Interviewer: The binder covers a patch of strands and adjoining loops on a bacterial DUF6998 domain-containing protein.

The target sequence is: MKLETYTTLELVRAYGEIQKELKSREVIRSKNVVGDLGEYIAINYYNKTPNLPNLQAAPTGTQNIDAISRNGDRYSIKSTTGNVTGVFYGLPNYNSDEKPIQKFEYVIIVKFGNNIDLEKIYELNWDQFLSMKKWHKRMQAWNLPVNNKLPLNSTIIFDSDKDTNFNF

The starting minibinder, 80 residues long, is: SDKEKQEAISEYLNELSKEKMEEEFPGKELELEADAFAYDPDEQSYTAVTFYEVDGDVYRVIAKMDKDGEITIVLKKLPN

Computed backbone of the complex, before any changes:
Amino acid sequence: MKLETYTTLELVRAYGEIQKELKSREVIRSKNVVGDLGEYIAINYYNKTPNLPNLQAAPTGTQNIDAISRNGDRYSIKSTTGNVTGVFYGLPNYNSDEKPIQKFEYVIIVKFGNNIDLEKIYELNWDQFLSMKKWHKRMQAWNLPVNNKLPLNSTIIFDSDKDTNFNF
Amino acid sequence: SDKEKQEAISEYLNELSKEKMEEEFPGKELELEADAFAYDPDEQSYTAVTFYEVDGDVYRVIAKMDKDGEITIVLKKLPN
């Protein structure tokens, strides 16, 4: 079957089902592709949505910064299927008196369901990030909870329950 | 080719941005923190955004070439 005849959404959905089956068979354990997909989706959604800034991916290897808007704001993009994001490095630890140097103006969180279906996209500014961050003891770094408090301390950019026709 | 043209414009805008920073901070070590480059097909314009750290402060340079080839460069110190 020719994969080029499928839409991106169809391919993402099929990939999610393949991953679920391979995990149930204990062939794979990793979710590493979720990050690359979330970055692609966030950038495309912002670029196609009126009144959102245009984003350009930062070069590979740029620390803490995944995209930069045309008007000059730095974005970190985190993806998760669970209830926390991965960590942010380069910030003072939880017991430091040091004021954190601002590393980005915004964080985007791309929340997927277990089948890698897009559920929500959240945006936090720097102050919201500072207020929401939690210390991850094993990683010795900060991350963000993805729970019922997140909508109260962010802007919901995309919600699959309300936005029925996003095609990326 | 269009790719070669965009790469050349990107390199030129980045060079001008670095020159702006060197002018503002003569003799200082400039650390490039982040950058991006984009072409806007509706405006027919090119934009390079760079972020430099100097002595613990972060500065943003936006270098834009419009459809007529006119270049603007804006430097701003970011709040820390």

How do they meet?

Designer: Through the binder's strands. Its A36, V49 and F51 gather around target I68, with F51 also against target R74. Binder R60 hydrogen-bonds to the backbone of target G72, while binder A38 and D40 meet target R70. Every structure here, and every gain, loss or tie, is computed rather than measured.

Interviewer: What happens in the opening round, with D35Y/F51E?

Designer: Predicted affinity falls sharply, and the binder has no reliable placement. In its first strand, D35 only grazes the target, but F51 in the second covers target I68 and R74. Putting a charge against that isoleucine is plausibly costly, though the replacements are not tested separately.

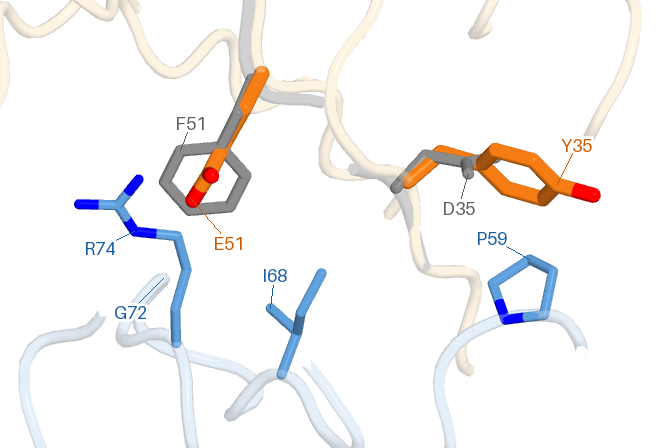
F51E and D35Y are overlaid on the earlier pose near target P59, I68 and R74, with old side chains gray, new ones orange and target residues blue. Each close-up shows one of several predicted models, with close polar atoms joined by dashes; a bond that most other predictions lack is treated as absent in the text.

Interviewer: And F37D/L78F?

Designer: It ranks far lower than the starting design, with no dependable bound structure. Binder F37, in the first strand, only brushes target Q56, and loop residue L78 brushes target R74. Such light contacts don't explain the loss.

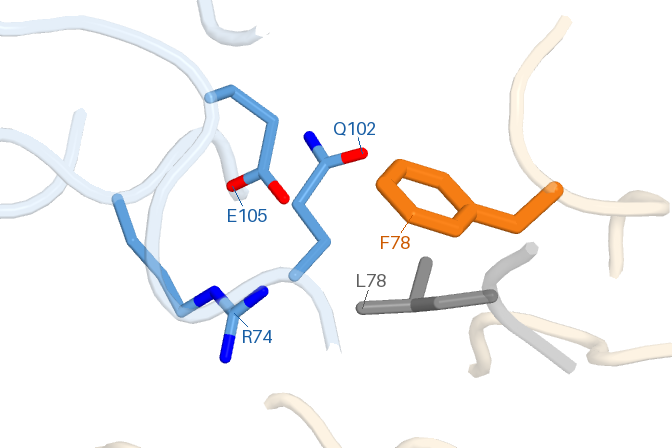
L78F is shown with target R74, Q102 and E105.

Interviewer: What about I62Q/N80E?

Designer: Predicted binding is greatly reduced, and the pose is uncertain. Binder I62, in the third strand, skims target N71 and G72, while the terminal N80 has no lasting contact. Losing a strand-friendly isoleucine might unsettle the binder itself.

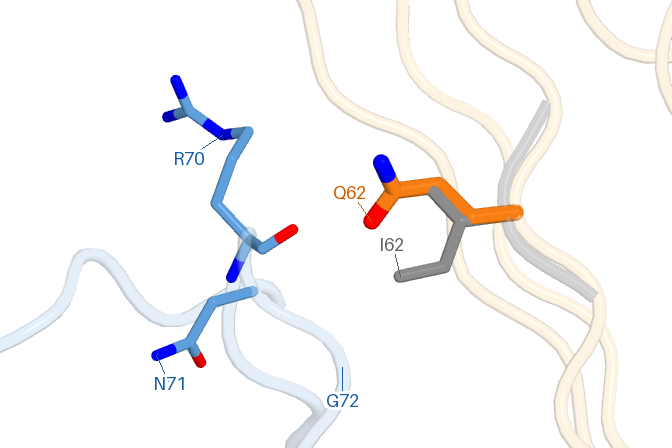
I62Q is overlaid on the earlier pose beside target R70, N71 and G72.

Interviewer: How does A38L/F51M fare?

Designer: It underperforms badly in silico. Binder A38 originally rests against target R70, and F51 against target I68 and R74, but the variant cannot be placed with confidence. Branched leucine may fit poorly, or flexible methionine may be a poor substitute for a flat ring.

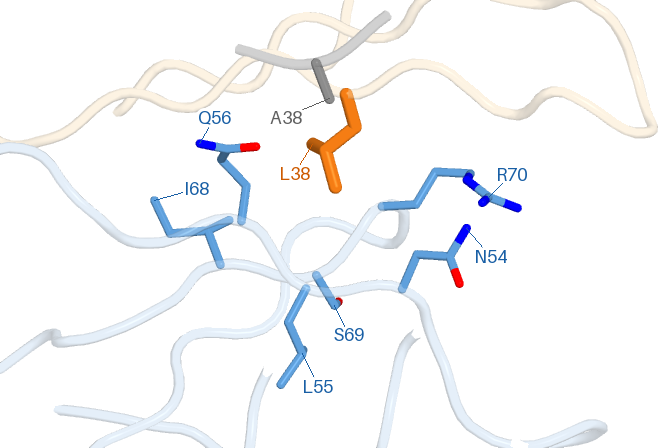
A38L is shown with target N54, Q56, I68 and R70.

Interviewer: What does D40Q/K64E do?

Designer: Predicted affinity rises, and this becomes the parent sequence. Binder Q40 still lies against target R70 but gives up the aspartate's salt bridge. In the third strand, E64 forms a salt bridge to that arginine where lysine had no steady contact, and binder loop residue E43 gains one too. Negative charge seems better placed at these positions, though neither replacement can take sole credit.

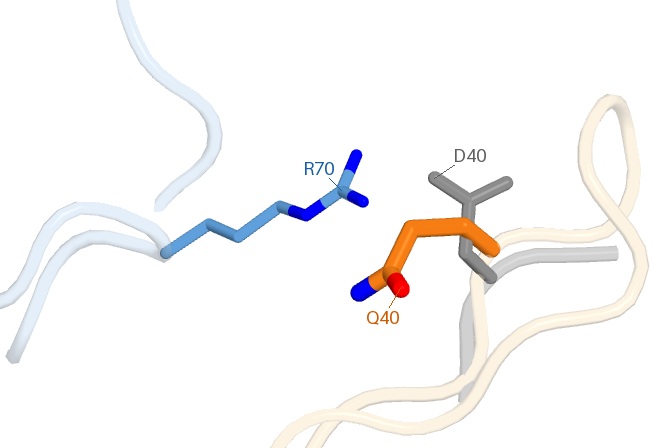
D40Q is shown beside target R70.

Interviewer: And T47Y/F51W on that parent?

Designer: It ranks far lower, without a trustworthy pose. Both positions are in the binder's second strand, where T47 touches target R70 and F51 touches target I68 and R74. Larger rings may crowd surfaces that already meet.

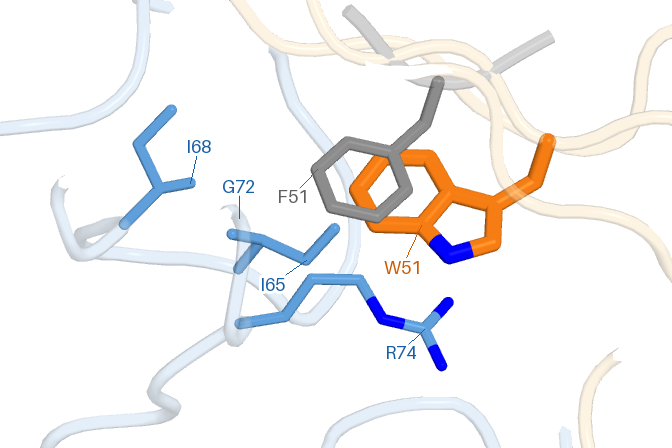
F51W is shown with target I65, I68, G72 and R74.

Interviewer: What comes of Q40D/V74T?

Designer: Predicted binding is strongly reduced. Binder D40 regains its salt bridge to target R70, but binder E43 and E64 lose theirs. The binder's position 74, in the fourth strand, has no steady target contact either way. The aspartate may compete with better-placed acids, although the threonine could also affect the fold.

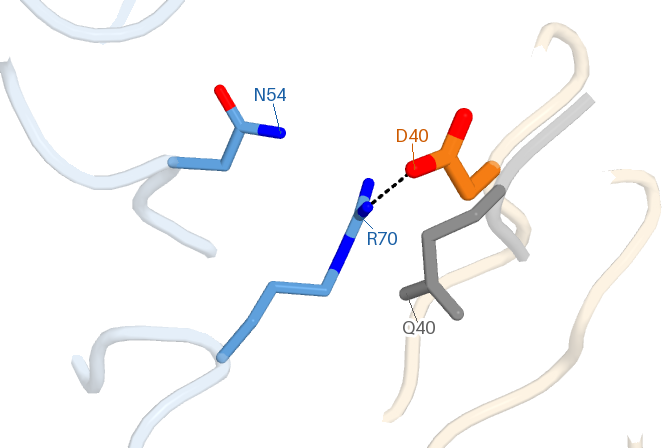
Q40D is shown with target N54 and R70.

Interviewer: How about L30V/D35E?

Designer: Predicted binding is essentially unchanged, so the parent sequence stays. Binder loop position 30 remains out of steady contact. The longer E35 settles against target P59, which aspartate only grazed, and binder T47 gains a hydrogen bond to target R70, with no evident net benefit.

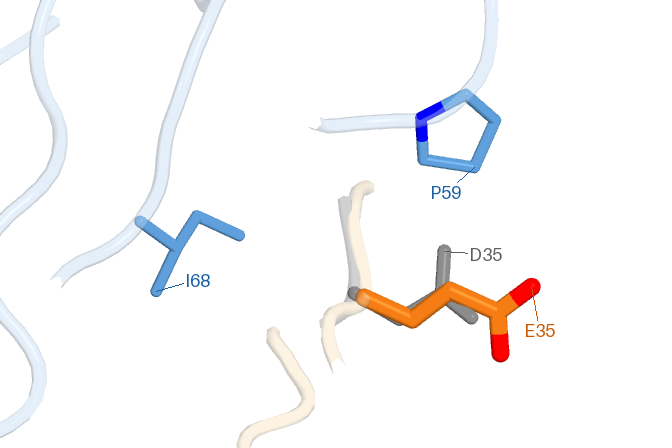
D35E is shown with target P59 and I68.

Interviewer: What happens with S17A/A38F?

Designer: It outperforms the parent by a wide margin in silico, and both replacements are carried forward. Where binder A38 touched target Q56, F38 spreads across target N54, L55, Q56, S69 and R70. Binder Q40 gains a hydrogen bond to target N54, as do binder S45 and T47 to target R70. The ring probably fills space that alanine left open. Position 17, in the binder's first helix, has no steady target contact, but alanine could contribute by stabilizing that helix.

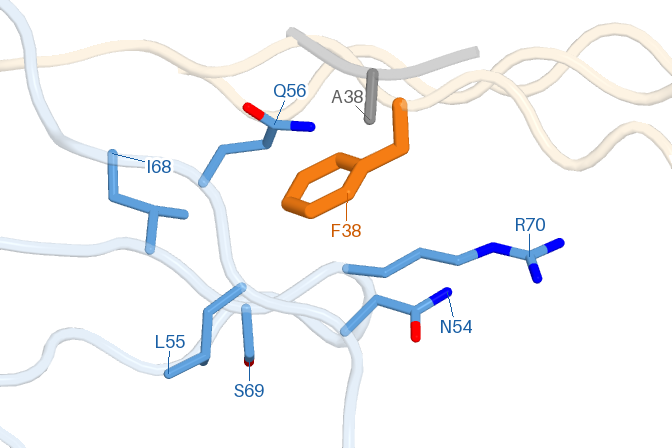
A38F is shown with target N54, L55, Q56, S69 and R70.

Interviewer: And the round with R60H/L78Y?

Designer: It ranks lower than the new parent. Binder H60 keeps the hydrogen bond to the backbone of target G72, and Y78 meets target E105 where leucine brushed target R74. Some packing appears elsewhere, but binder Q40 and S45 lose their hydrogen bonds to target N54 and R70. Those central bonds may matter more than the added contacts.

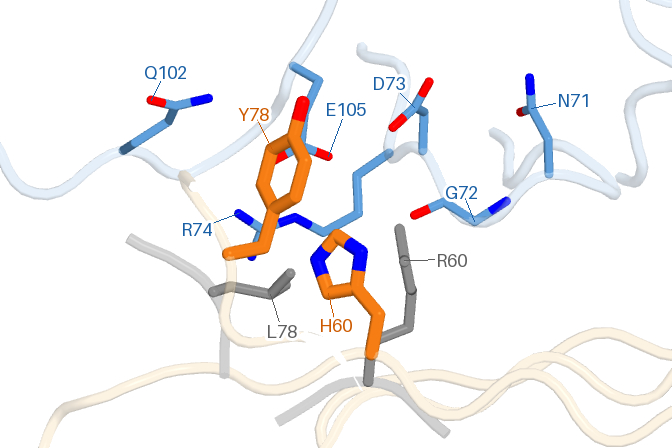
R60H and L78Y are shown with target G72, R74, Q102 and E105.

Interviewer: What does F38E/V58W give?

Designer: A steep fall in predicted affinity, with no convincing pose. Glutamate probably cannot reproduce the ring's broad contact around target L55 and Q56. Binder V58, in the third strand, scarcely reaches target R74, and a bulky tryptophan there may add its own cost.

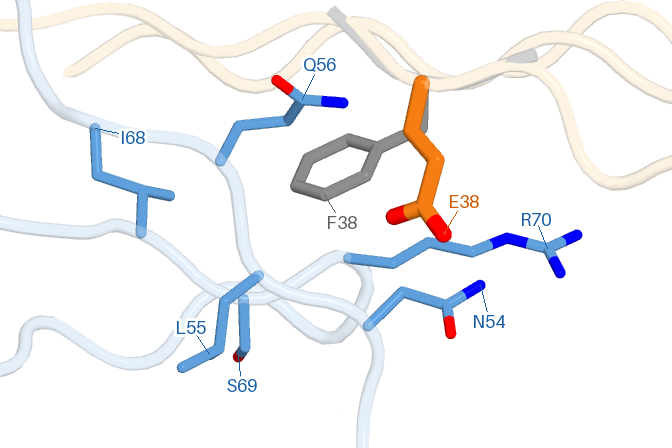
F38E is overlaid on the earlier pose near target N54, L55, Q56 and R70.

Interviewer: What about Q40D/V49M?

Designer: It ranks far below the parent. Binder D40 trades the hydrogen bond to target N54 for a salt bridge to target R70, while binder E43, S45 and T47 lose their polar links to that arginine. In the second strand, M49 lies against target R70 and G72, whereas valine covered target I68. Either change could disturb the network around the arginine.

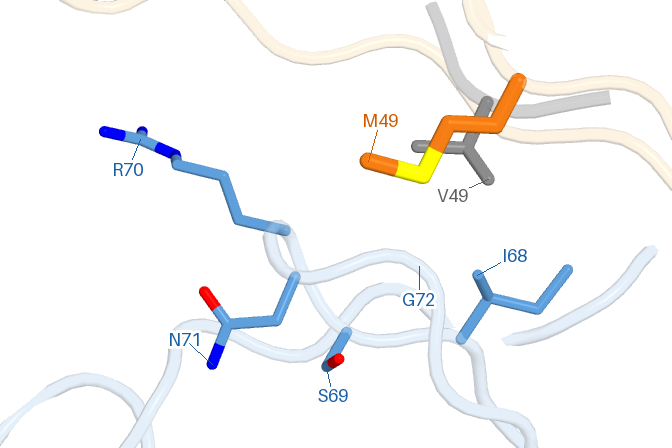
V49M is shown with target I68, R70 and G72.

Interviewer: How does A34Y/T47S compare?

Designer: Predicted binding is much reduced. In the binder's first strand, Y34 presses against target T62, I65 and I68, which alanine hardly reached, and binder F37 gains a backbone hydrogen bond to target Q56. However, S47 loses threonine's hydrogen bond and packing with target R70. Threonine's methyl group may help hold its hydroxyl in position, though the tyrosine could also be responsible.

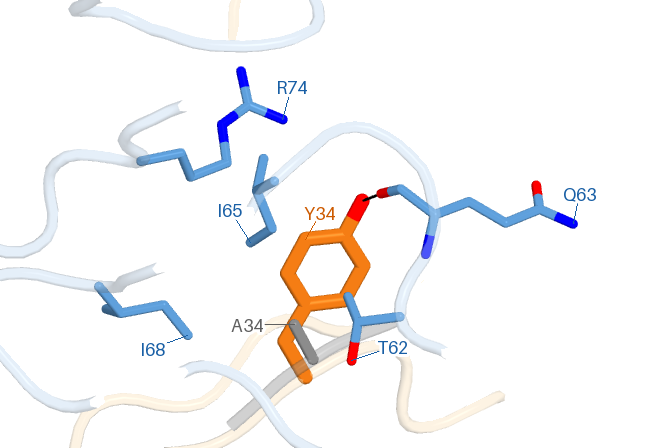
A34Y is shown with target T62, I65 and I68.

Interviewer: And F38Y/S45P?

Designer: It underperforms heavily in silico. Binder Y38 keeps the ring's packing and adds hydrogen bonds to the target backbone at N54, Q56, I68 and R70. Binder P45 bonds to target R70 through its backbone, but binder Q40 loses its bond to target N54, and E64 its salt bridge to target R70. Proline may distort the second strand, or the added hydroxyl may shift the fit.

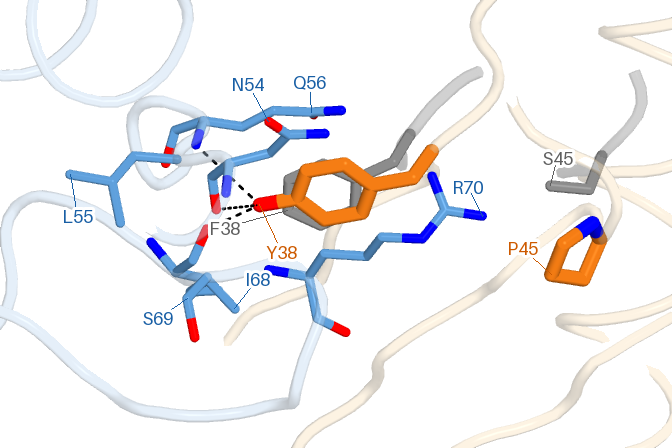
F38Y and S45P are shown with target N54, Q56, I68 and R70.

Interviewer: What is the outcome for Q40W/F51D?

Designer: Predicted affinity falls a long way, and no reliable complex emerges. Tryptophan removes the amide that bonded to target N54, and aspartate puts a short, charged group where the ring covered target I68 and R74. Either could account for it.

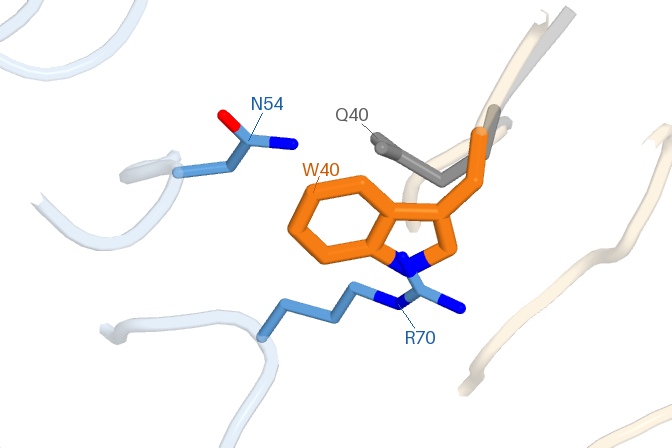
Q40W is overlaid on the earlier pose beside target N54 and R70.

Interviewer: Which design ranks highest overall?

Designer: The one carrying S17A/A38F/D40Q/K64E, which ranks far above the start and has a confidently predicted interface.

Its sequence is: SDKEKQEAISEYLNELAKEKMEEEFPGKELELEADAFFYQPDEQSYTAVTFYEVDGDVYRVIAEMDKDGEITIVLKKLPN

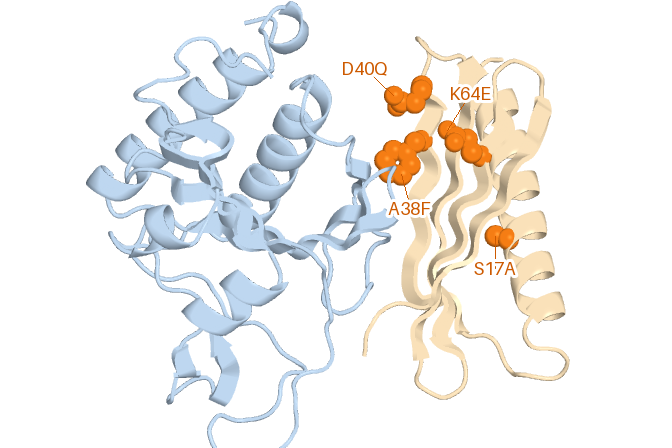
The final complex is shown with the target pale blue, the binder pale orange and side chains that differ from the start as orange spheres.

Interviewer: So what does this target want from a binder?

Designer: The predictions favor a sheet combining nonpolar packing with a polar network around target R70. On the binder, that means phenylalanine at 38 against the patch around target L55 and Q56, with A36, V49 and F51 covering target I68. The network uses acids at binder positions 43 and 64, serine at 45 and threonine at 47. A neutral glutamine at 40 bonds to target N54, and binder R60 donates a hydrogen bond to the backbone of target G72.

They disfavor designs that restore aspartate at 40, replace F51, put leucine, glutamate or tyrosine at 38, or disturb 45 and 47. Because the replacements come in pairs, each individual preference is an inference. Still, added contacts repeatedly fail to raise predicted affinity when part of the network around target R70 is lost.